The starting design is a nanobody set against the helices of a GIY-YIG nuclease family protein from Cytophagales. All structures and binding outcomes here are computed, not measured.

Target sequence: MNRKGDRKKKPGEIEIQMEDVEIILGDDVVHLDKIINIVYCARCEVGYNSTIENYTIYLNKLDDILFVGQCAKCKNQVARYVETGENHSKAEVARHIRTIKKEFKVIKAKKL

Starting nanobody: EVQLVESGGGLVQAGGSLRLSCVASGIGASTNNMAWYRQPPGNERDWVATIIRERIYYADSVKGRFTVSRDNAKNTLYLQMNSLEPEDTATYYCWDIGKNIWGQGTLVTVSS

The two are predicted to dock like this:
Amino acid sequence: MNRKGDRKKKPGEIEIQMEDVEIILGDDVVHLDKIINIVYCARCEVGYNSTIENYTIYLNKLDDILFVGQCAKCKNQVARYVETGENHSKAEVARHIRTIKKEFKVIKAKKL
Amino acid sequence: EVQLVESGGGLVQAGGSLRLSCVASGIGASTNNMAWYRQPPGNERDWVATIIRERIYYADSVKGRFTVSRDNAKNTLYLQMNSLEPEDTATYYCWDIGKNIWGQGTLVTVSS
Repeated sequence: MNRKGDRKKKPGEIEIQMEDVEIILGDDVVHLDKIINIVYCARCEVGYNSTIENYTIYLNKLDDILFVGQCAKCKNQVARYVETGENHSKAEVARHIRTIKKEFKVIKAKKL
Repeated sequence: EVQLVESGGGLVQAGGSLRLSCVASGIGASTNNMAWYRQPPGNERDWVATIIRERIYYADSVKGRFTVSRDNAKNTLYLQMNSLEPEDTATYYCWDIGKNIWGQGTLVTVSS
């Protein structure tokens, strides 16, 4: 069975978890439901009325949050950007998350 | 509005120990998602340690020597610094990651 939402990671992207998203968003976490429920699906309909599910979350090289997953209606691959990299405060938090993820990965590899 | 106040800095001989405190005050204050950074004289701020909910991360340069802890009843974050070296000399800042609020810092000077 192939992994859902599997796509080739772009240069400079790192995978993050939902709790990282919540920290980066800060007070804007109240908008998270809109973020995942107002998604464009080219297969289903014109307009932003699809829900993304079974997603993987990334920070891209611009420190934007990117959800990559499936349309809940038709299972076509969809993506949802959040432009956190254009907000100075959120970009600072994103860079911090990138720093600790980088350090953790190195330490885990050497523990072998 | 949340405020962070660091304390516990001072002059200490190499090999010595200090415990820094960061007291969070104000409506909505918490110590759930916090970091320690330090800025050596004439240099940029360097990451020291991060606590995100139940997870604790350390920079390689301090691992094994520094310990982060907190006291939720006092809304206080601690940094226990042992086996101090002259290169640990810096102003130490605490950072509320989710609110993006920094303290004003406490100076640590380690003499040989």

Residues are numbered sequentially along each chain, without an antibody numbering scheme. The nanobody's framework and its CDR2 and CDR3 loops cover the target helix running from Ser89 to Phe104, while CDR1, CDR2 and CDR3 meet a second helix around Ile23. Each mutant alters one nanobody residue and is compared with the baseline, the best design so far.

## W95L

Q: Trp95, in CDR3, rests against the target's Glu92, Val93 and His96. Any predicted binding penalty from W95L?

A: Yes, a penalty. The mutant finds no reliable pose, perhaps because leucine cannot cover what the broad indole ring does.

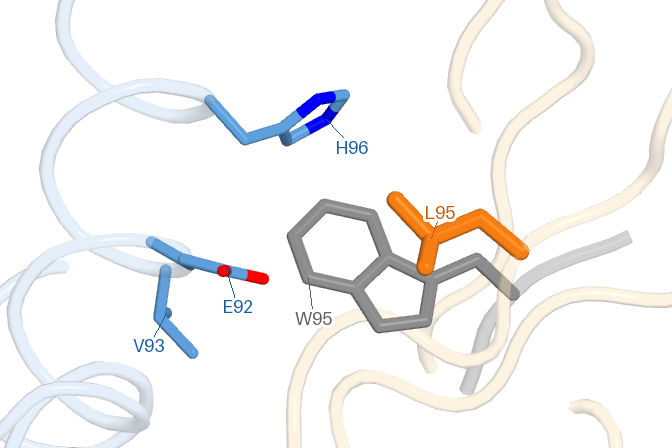
W95L beside target Glu92, Val93 and His96, with the old side chain gray, the new one orange and the target blue. Here and below, any dashes link polar atoms that lie close in one sampled model; the text goes by what most predictions agree on, which may be fewer bonds.

## T50L

Q: Thr50, in CDR2, hydrogen-bonds to target His96 and touches it and Ile100. Is T50L predicted to be an improvement?

A: No, a step backward, with no convincing placement. Leucine is bulkier and lacks the hydroxyl, and either could matter.

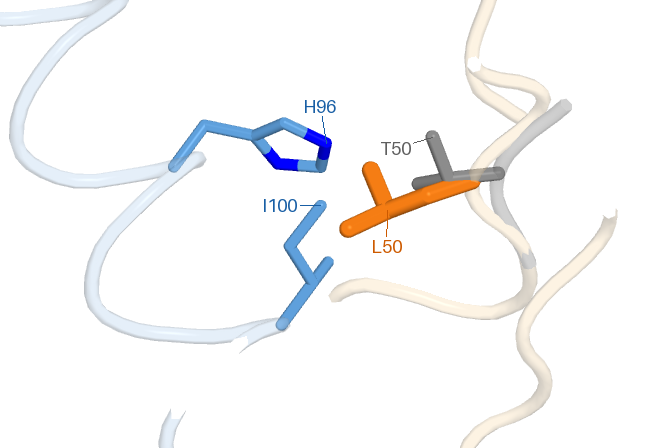
T50L laid onto the earlier design's pose, with target His96 and Ile100.

## N100H

Q: Asn100, in CDR3, hydrogen-bonds to target Ser89. True or false: N100H is expected to outperform the baseline.

A: True, and it carries forward. Histidine keeps that bond, adds bonds to the target backbone at Ile23 and Ile24, and nestles against Gly26, Ser89, Lys90 and Val93. Its polar ring seems to tie the helices together. Elsewhere, nanobody Trp102 gains packing and a hydrogen bond with target Glu92, while nanobody Arg55 loses its salt bridge to Asp20.

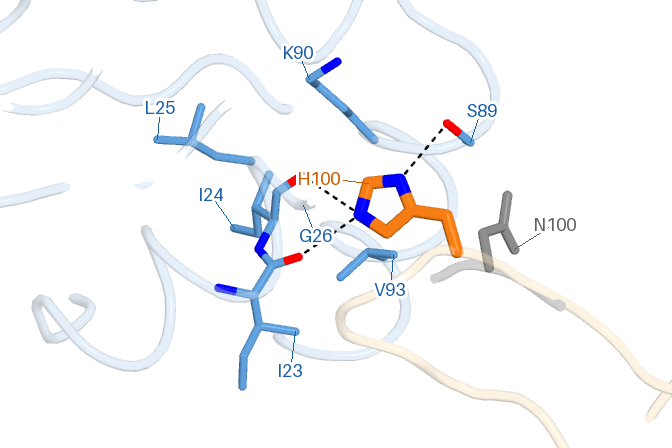
N100H among target Ile23, Ile24, Gly26, Ser89, Lys90 and Val93.

## I97L

Q: The nanobody's Ile97, in CDR3, touches target Ile23, Val93 and His96. How should I97L rank in predicted binding?

A: Above the baseline, so it joins N100H. Leucine touches only His96, so the contacts don't explain the gain. Branching farther from the backbone may suit the loop.

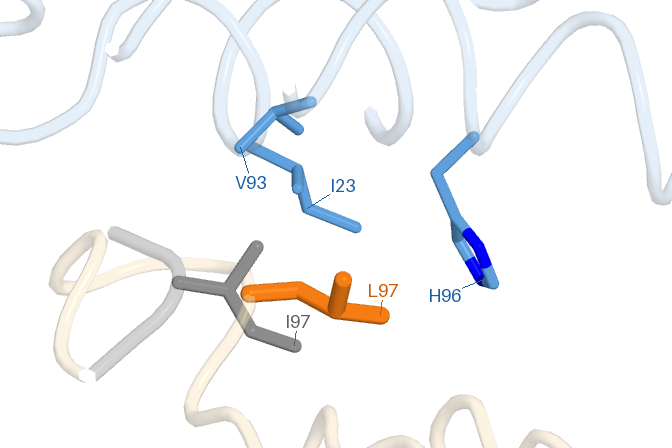
I97L near target Ile23, Val93 and His96.

## I56L

Q: Ile56, in CDR2, only grazes target Lys105, Val106, Ile107 and Ala109. Does I56L carry a predicted penalty?

A: None, and no bonus either, so Ile56 stays. The pose shifts and leucine reaches target Lys111, a peripheral contact that apparently adds little.

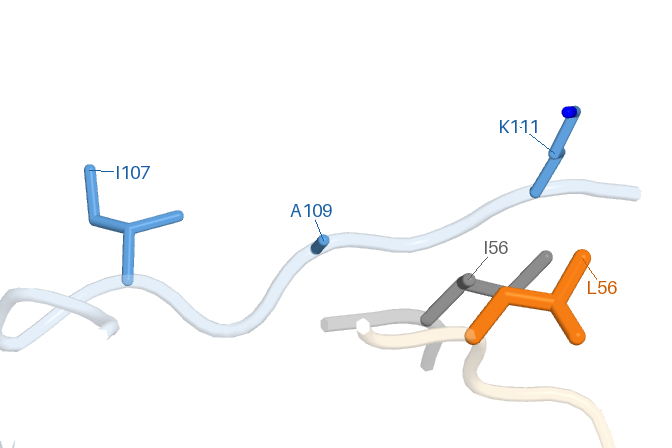
I56L near target Ile107, Ala109 and Lys111.

## N33P

Q: Asn33, in CDR1, leans on target Ile23. Does the model make N33P an improvement?

A: No, roughly equal, and it is set aside. Proline still meets Ile23, suggesting the amide is dispensable. The pose moves, and nanobody Trp47 leaves target Ile100.

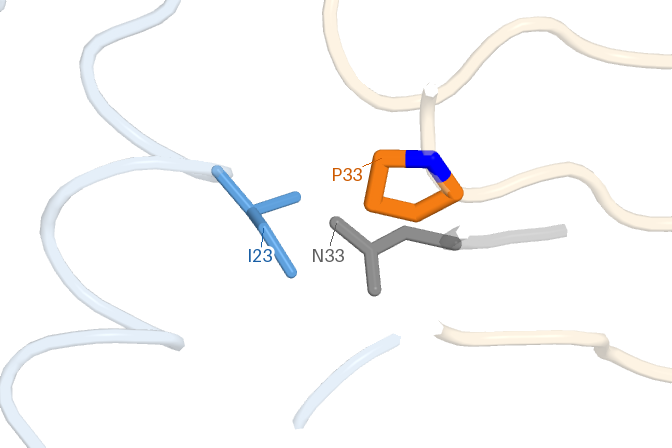
N33P beside target Ile23.

## Y58W

Q: Tyr58, in CDR2, lies against target Ile107. True or false: Y58W is predicted to beat the baseline.

A: False, they tie, and tyrosine remains. Tryptophan makes no lasting target contact, so this edge probably contributes little.

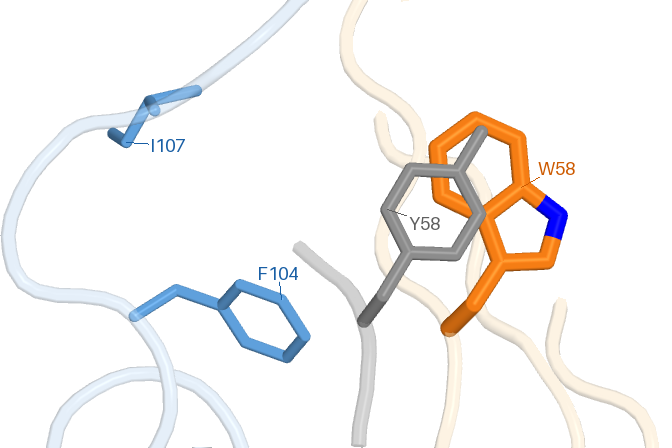
Y58W near target Phe104 and Ile107.

## H100N

Q: His100 links the target's Ile23 and Ile24 backbone to Ser89. Where does the reversal H100N rank in the model, now that Leu97 is present?

A: Below the baseline. In a shifted pose, asparagine bonds to target Ser89 and Glu92 and touches Val93, but misses the backbone. Nanobody Trp102 also loses Glu92. Histidine's longer reach likely matters.

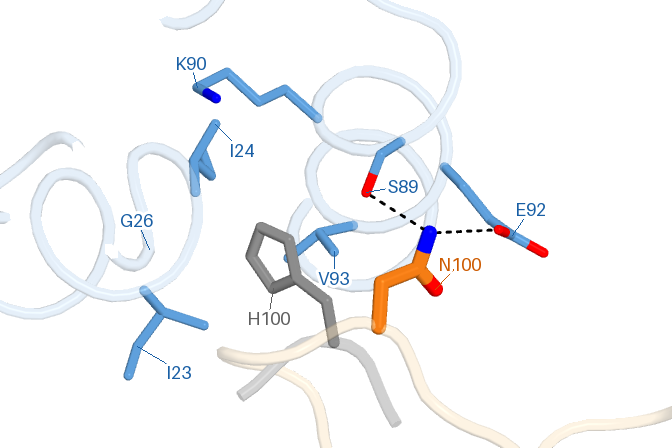
H100N with target Ile23, Ile24, Ser89, Glu92 and Val93.

## T50L with His100 and Leu97

Q: Thr50 still bonds to target His96 and touches Ile100. Any computed penalty from T50L in this background?

A: Yes, a large one. Leucine touches both residues but cannot make the hydrogen bond. The pose shifts, and although nanobody Tyr37 gains a bond to target Glu92, it loses packing on His96, as do Trp47 on target Ile100 and Ile52 on target Ile23. The site seems to need something small and polar.

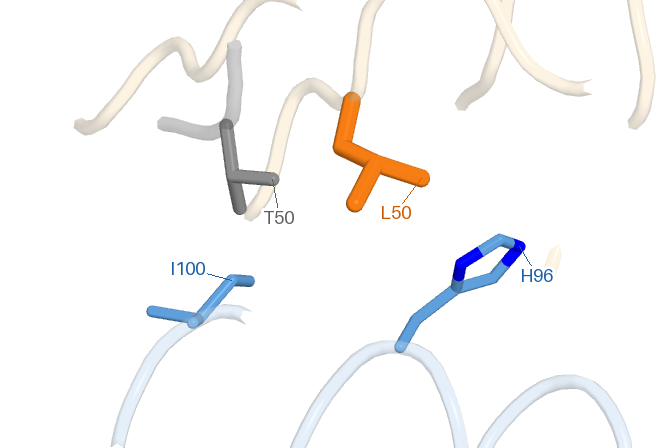
T50L against target His96 and Ile100.

## L97V

Q: Leu97 sits against target His96. Is L97V expected to improve binding?

A: No, it is a long step backward. Valine touches target Ile23, Val93 and His96, but the pose moves and nanobody Trp102 stops packing on Glu92. Like isoleucine, valine branches near the backbone, which may fit poorly.

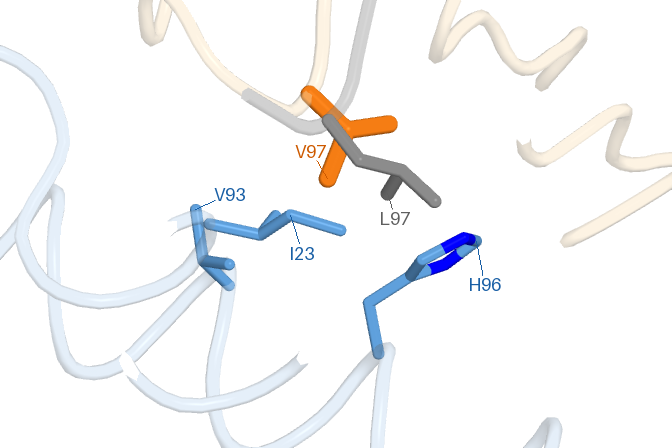
L97V near target Ile23, Val93 and His96.

## L97S

Q: L97S puts a small polar side chain where leucine meets target His96. True or false: it should outperform the baseline in the model.

A: False, it falls far short and has no dependable pose. Serine probably leaves a hydrophobic space unfilled.

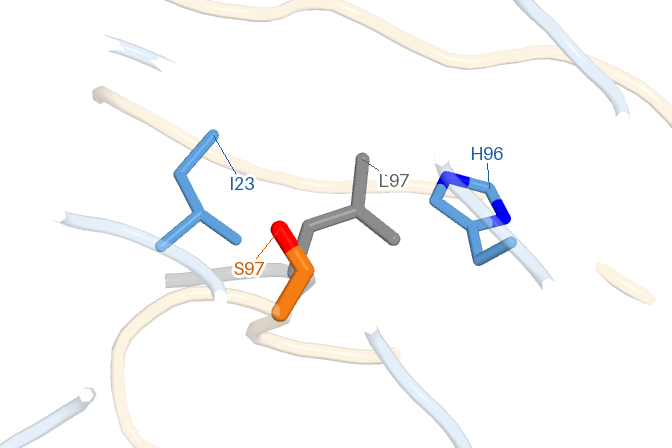
L97S near target Ile23 and His96.

## H100K

Q: His100 bonds to target Ser89 and the Ile23 and Ile24 backbone. How does H100K rank in predicted binding?

A: Below the baseline. Lysine keeps the backbone bonds but loses the Ser89 bond and Gly26 contact. Nanobody Trp102 lets go of Glu92, though Arg53 gains a salt bridge to target Glu22. Reaching the backbone is apparently not enough.

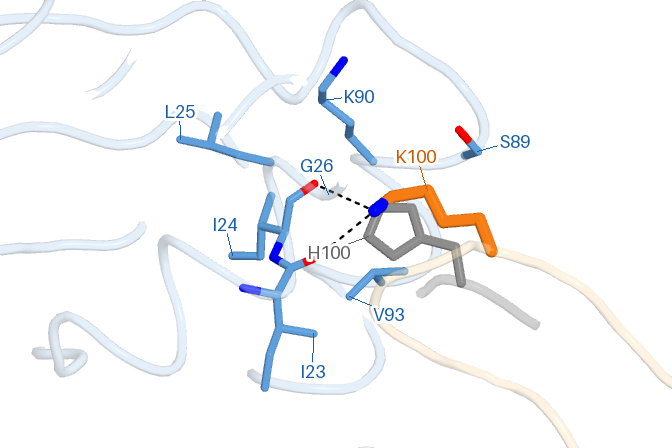
H100K among target Ile23, Ile24, Gly26, Ser89, Lys90 and Val93.

## L97F

Q: Any predicted penalty from L97F, which replaces the leucine on target His96 with an aromatic ring?

A: Yes, a heavy one. Phenylalanine touches target Ile23, Val93 and His96, but the pose shifts, costing nanobody Asn33 its packing on Ile23 and Trp102 its packing on Glu92. The ring may be too bulky.

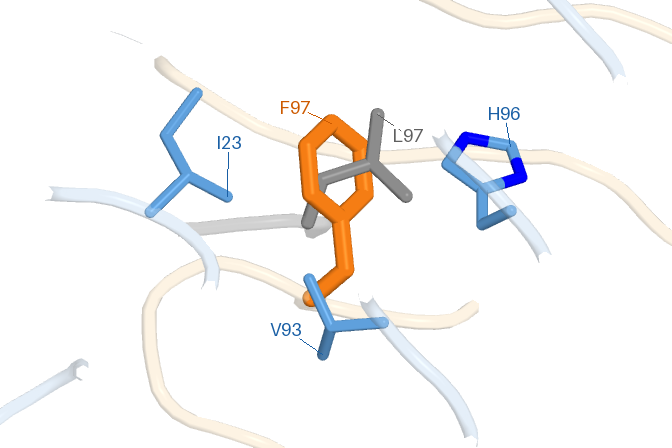
L97F near target Ile23, Val93 and His96.

## I56T

Q: Ile56 brushes the target around Ile107. Is the more polar I56T a predicted improvement?

A: No, about even, so it is not kept. Threonine has no steady target contact, and there seems little here to lose.

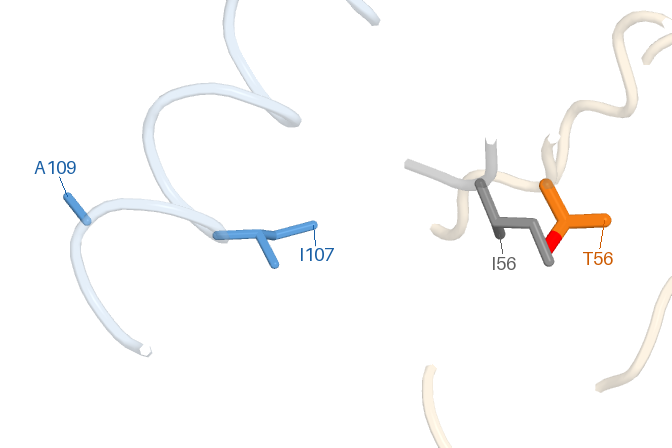
I56T near target Ile107 and Ala109.

## I56A

Q: I56A trims that same lightly touching side chain to a methyl. True or false: it is expected to outperform the baseline.

A: False, another tie, and Ile56 stays. Alanine makes no persistent contact, the pose shifts and nanobody Trp47 leaves target Ile100. Position 56 looks tolerant.

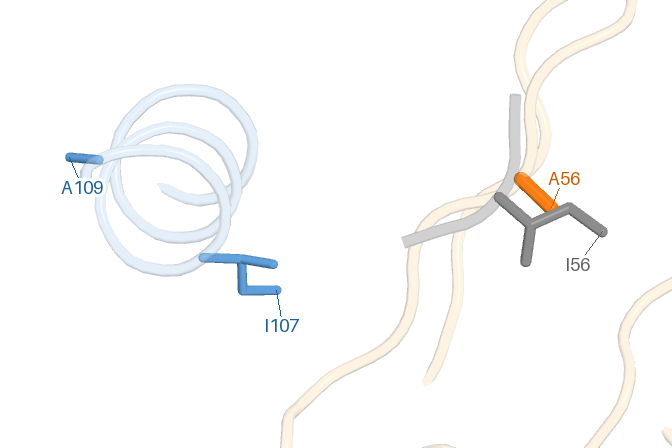
I56A near target Ile107 and Ala109.

## H100V

Q: His100 hydrogen-bonds to both target helices. Where does the model rank the nonpolar H100V?

A: Far below the baseline. Valine only touches target Ser89. Nanobody Leu97 picks up Ile23, but Trp102 loses Glu92. A short side chain without polar atoms presumably cannot span this site.

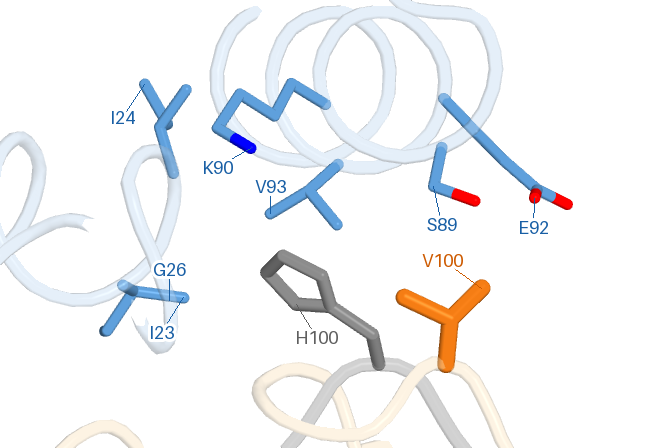
H100V with target Ile23, Ile24, Ser89, Glu92 and Val93.

## L97M

Q: L97M exchanges the leucine on target His96 for an unbranched hydrophobic chain. Any computed penalty?

A: Yes, though less than with valine, serine or phenylalanine. Methionine keeps the His96 contact, but nanobody Trp102 no longer packs on Glu92. It may approximate leucine's size without matching its shape.

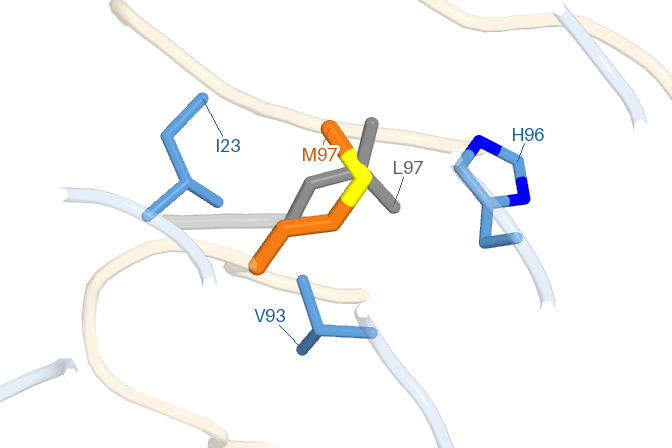
L97M near target Ile23, Val93 and His96.

## I52Y

Q: Ile52, in CDR2, rests on target Ile23. Is I52Y predicted to improve on the baseline?

A: Yes, and it is kept. Tyrosine touches the target's Ile23, Ile97 and Ile100 and hydrogen-bonds to its Asp20. A ring with a polar tip plausibly suits this greasy patch with an acidic rim. As the pose shifts, nanobody Arg53 gains a salt bridge to Asp20 but nears the like-charged Lys101, and Arg55 loses its bridge to Glu19.

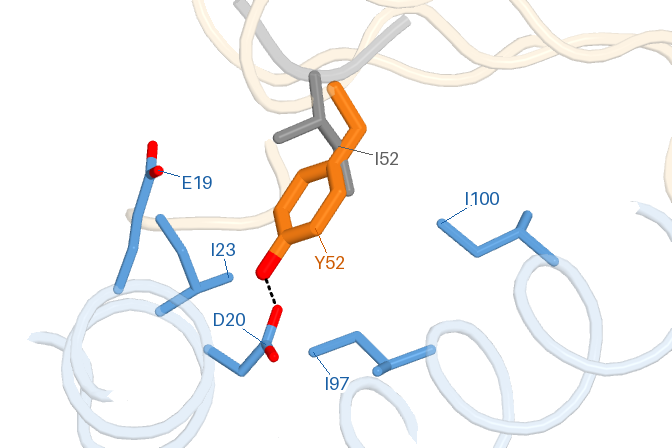
I52Y among target Glu19, Asp20, Ile23, Ile97 and Ile100.

## H100G

Q: H100G removes the side chain that bonds to target Ile23, Ile24 and Ser89. True or false: it is predicted to beat the baseline.

A: False, it underperforms by a wide margin. Glycine scarcely reaches Ser89, and nanobody Thr50 loses contact with target Ile100. Losing the link between the helices is the likely cause.

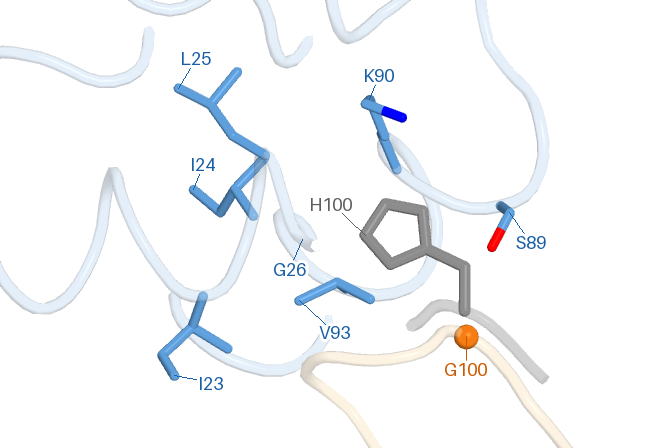
H100G near target Ile23, Ile24, Gly26, Ser89, Lys90 and Val93.

## What this target wants

The best design combines N100H, I97L and I52Y. Its predicted binding is far better than the start's, with a confidently modelled interface.

Final nanobody: EVQLVESGGGLVQAGGSLRLSCVASGIGASTNNMAWYRQPPGNERDWVATIYRERIYYADSVKGRFTVSRDNAKNTLYLQMNSLEPEDTATYYCWDLGKHIWGQGTLVTVSS

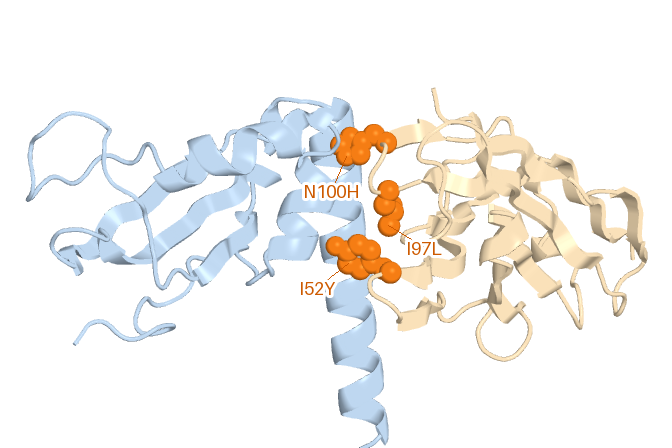
The final complex, with the target pale blue, the nanobody pale orange and the changed side chains as orange spheres.

The predictions favor surrounding target His96 with hydrogen bonds from nanobody Tyr37 and Thr50 and packing from Trp47, Trp95 and Leu97. Nanobody position 50 seems to need a small polar side chain and position 95 a broad ring, as leucine fares worse at both. Position 97 prefers leucine to every smaller, larger or differently shaped residue tried, even those touching more of the target.

They also favor polar rings that reach both helices: nanobody His100 between target Ser89 and the Ile23 and Ile24 backbone, and nanobody Tyr52 on the isoleucine patch beside target Asp20. Avoid short or nonpolar replacements for His100, and even lysine falls short. The mutations tried at nanobody positions 33, 56 and 58 make little predicted difference.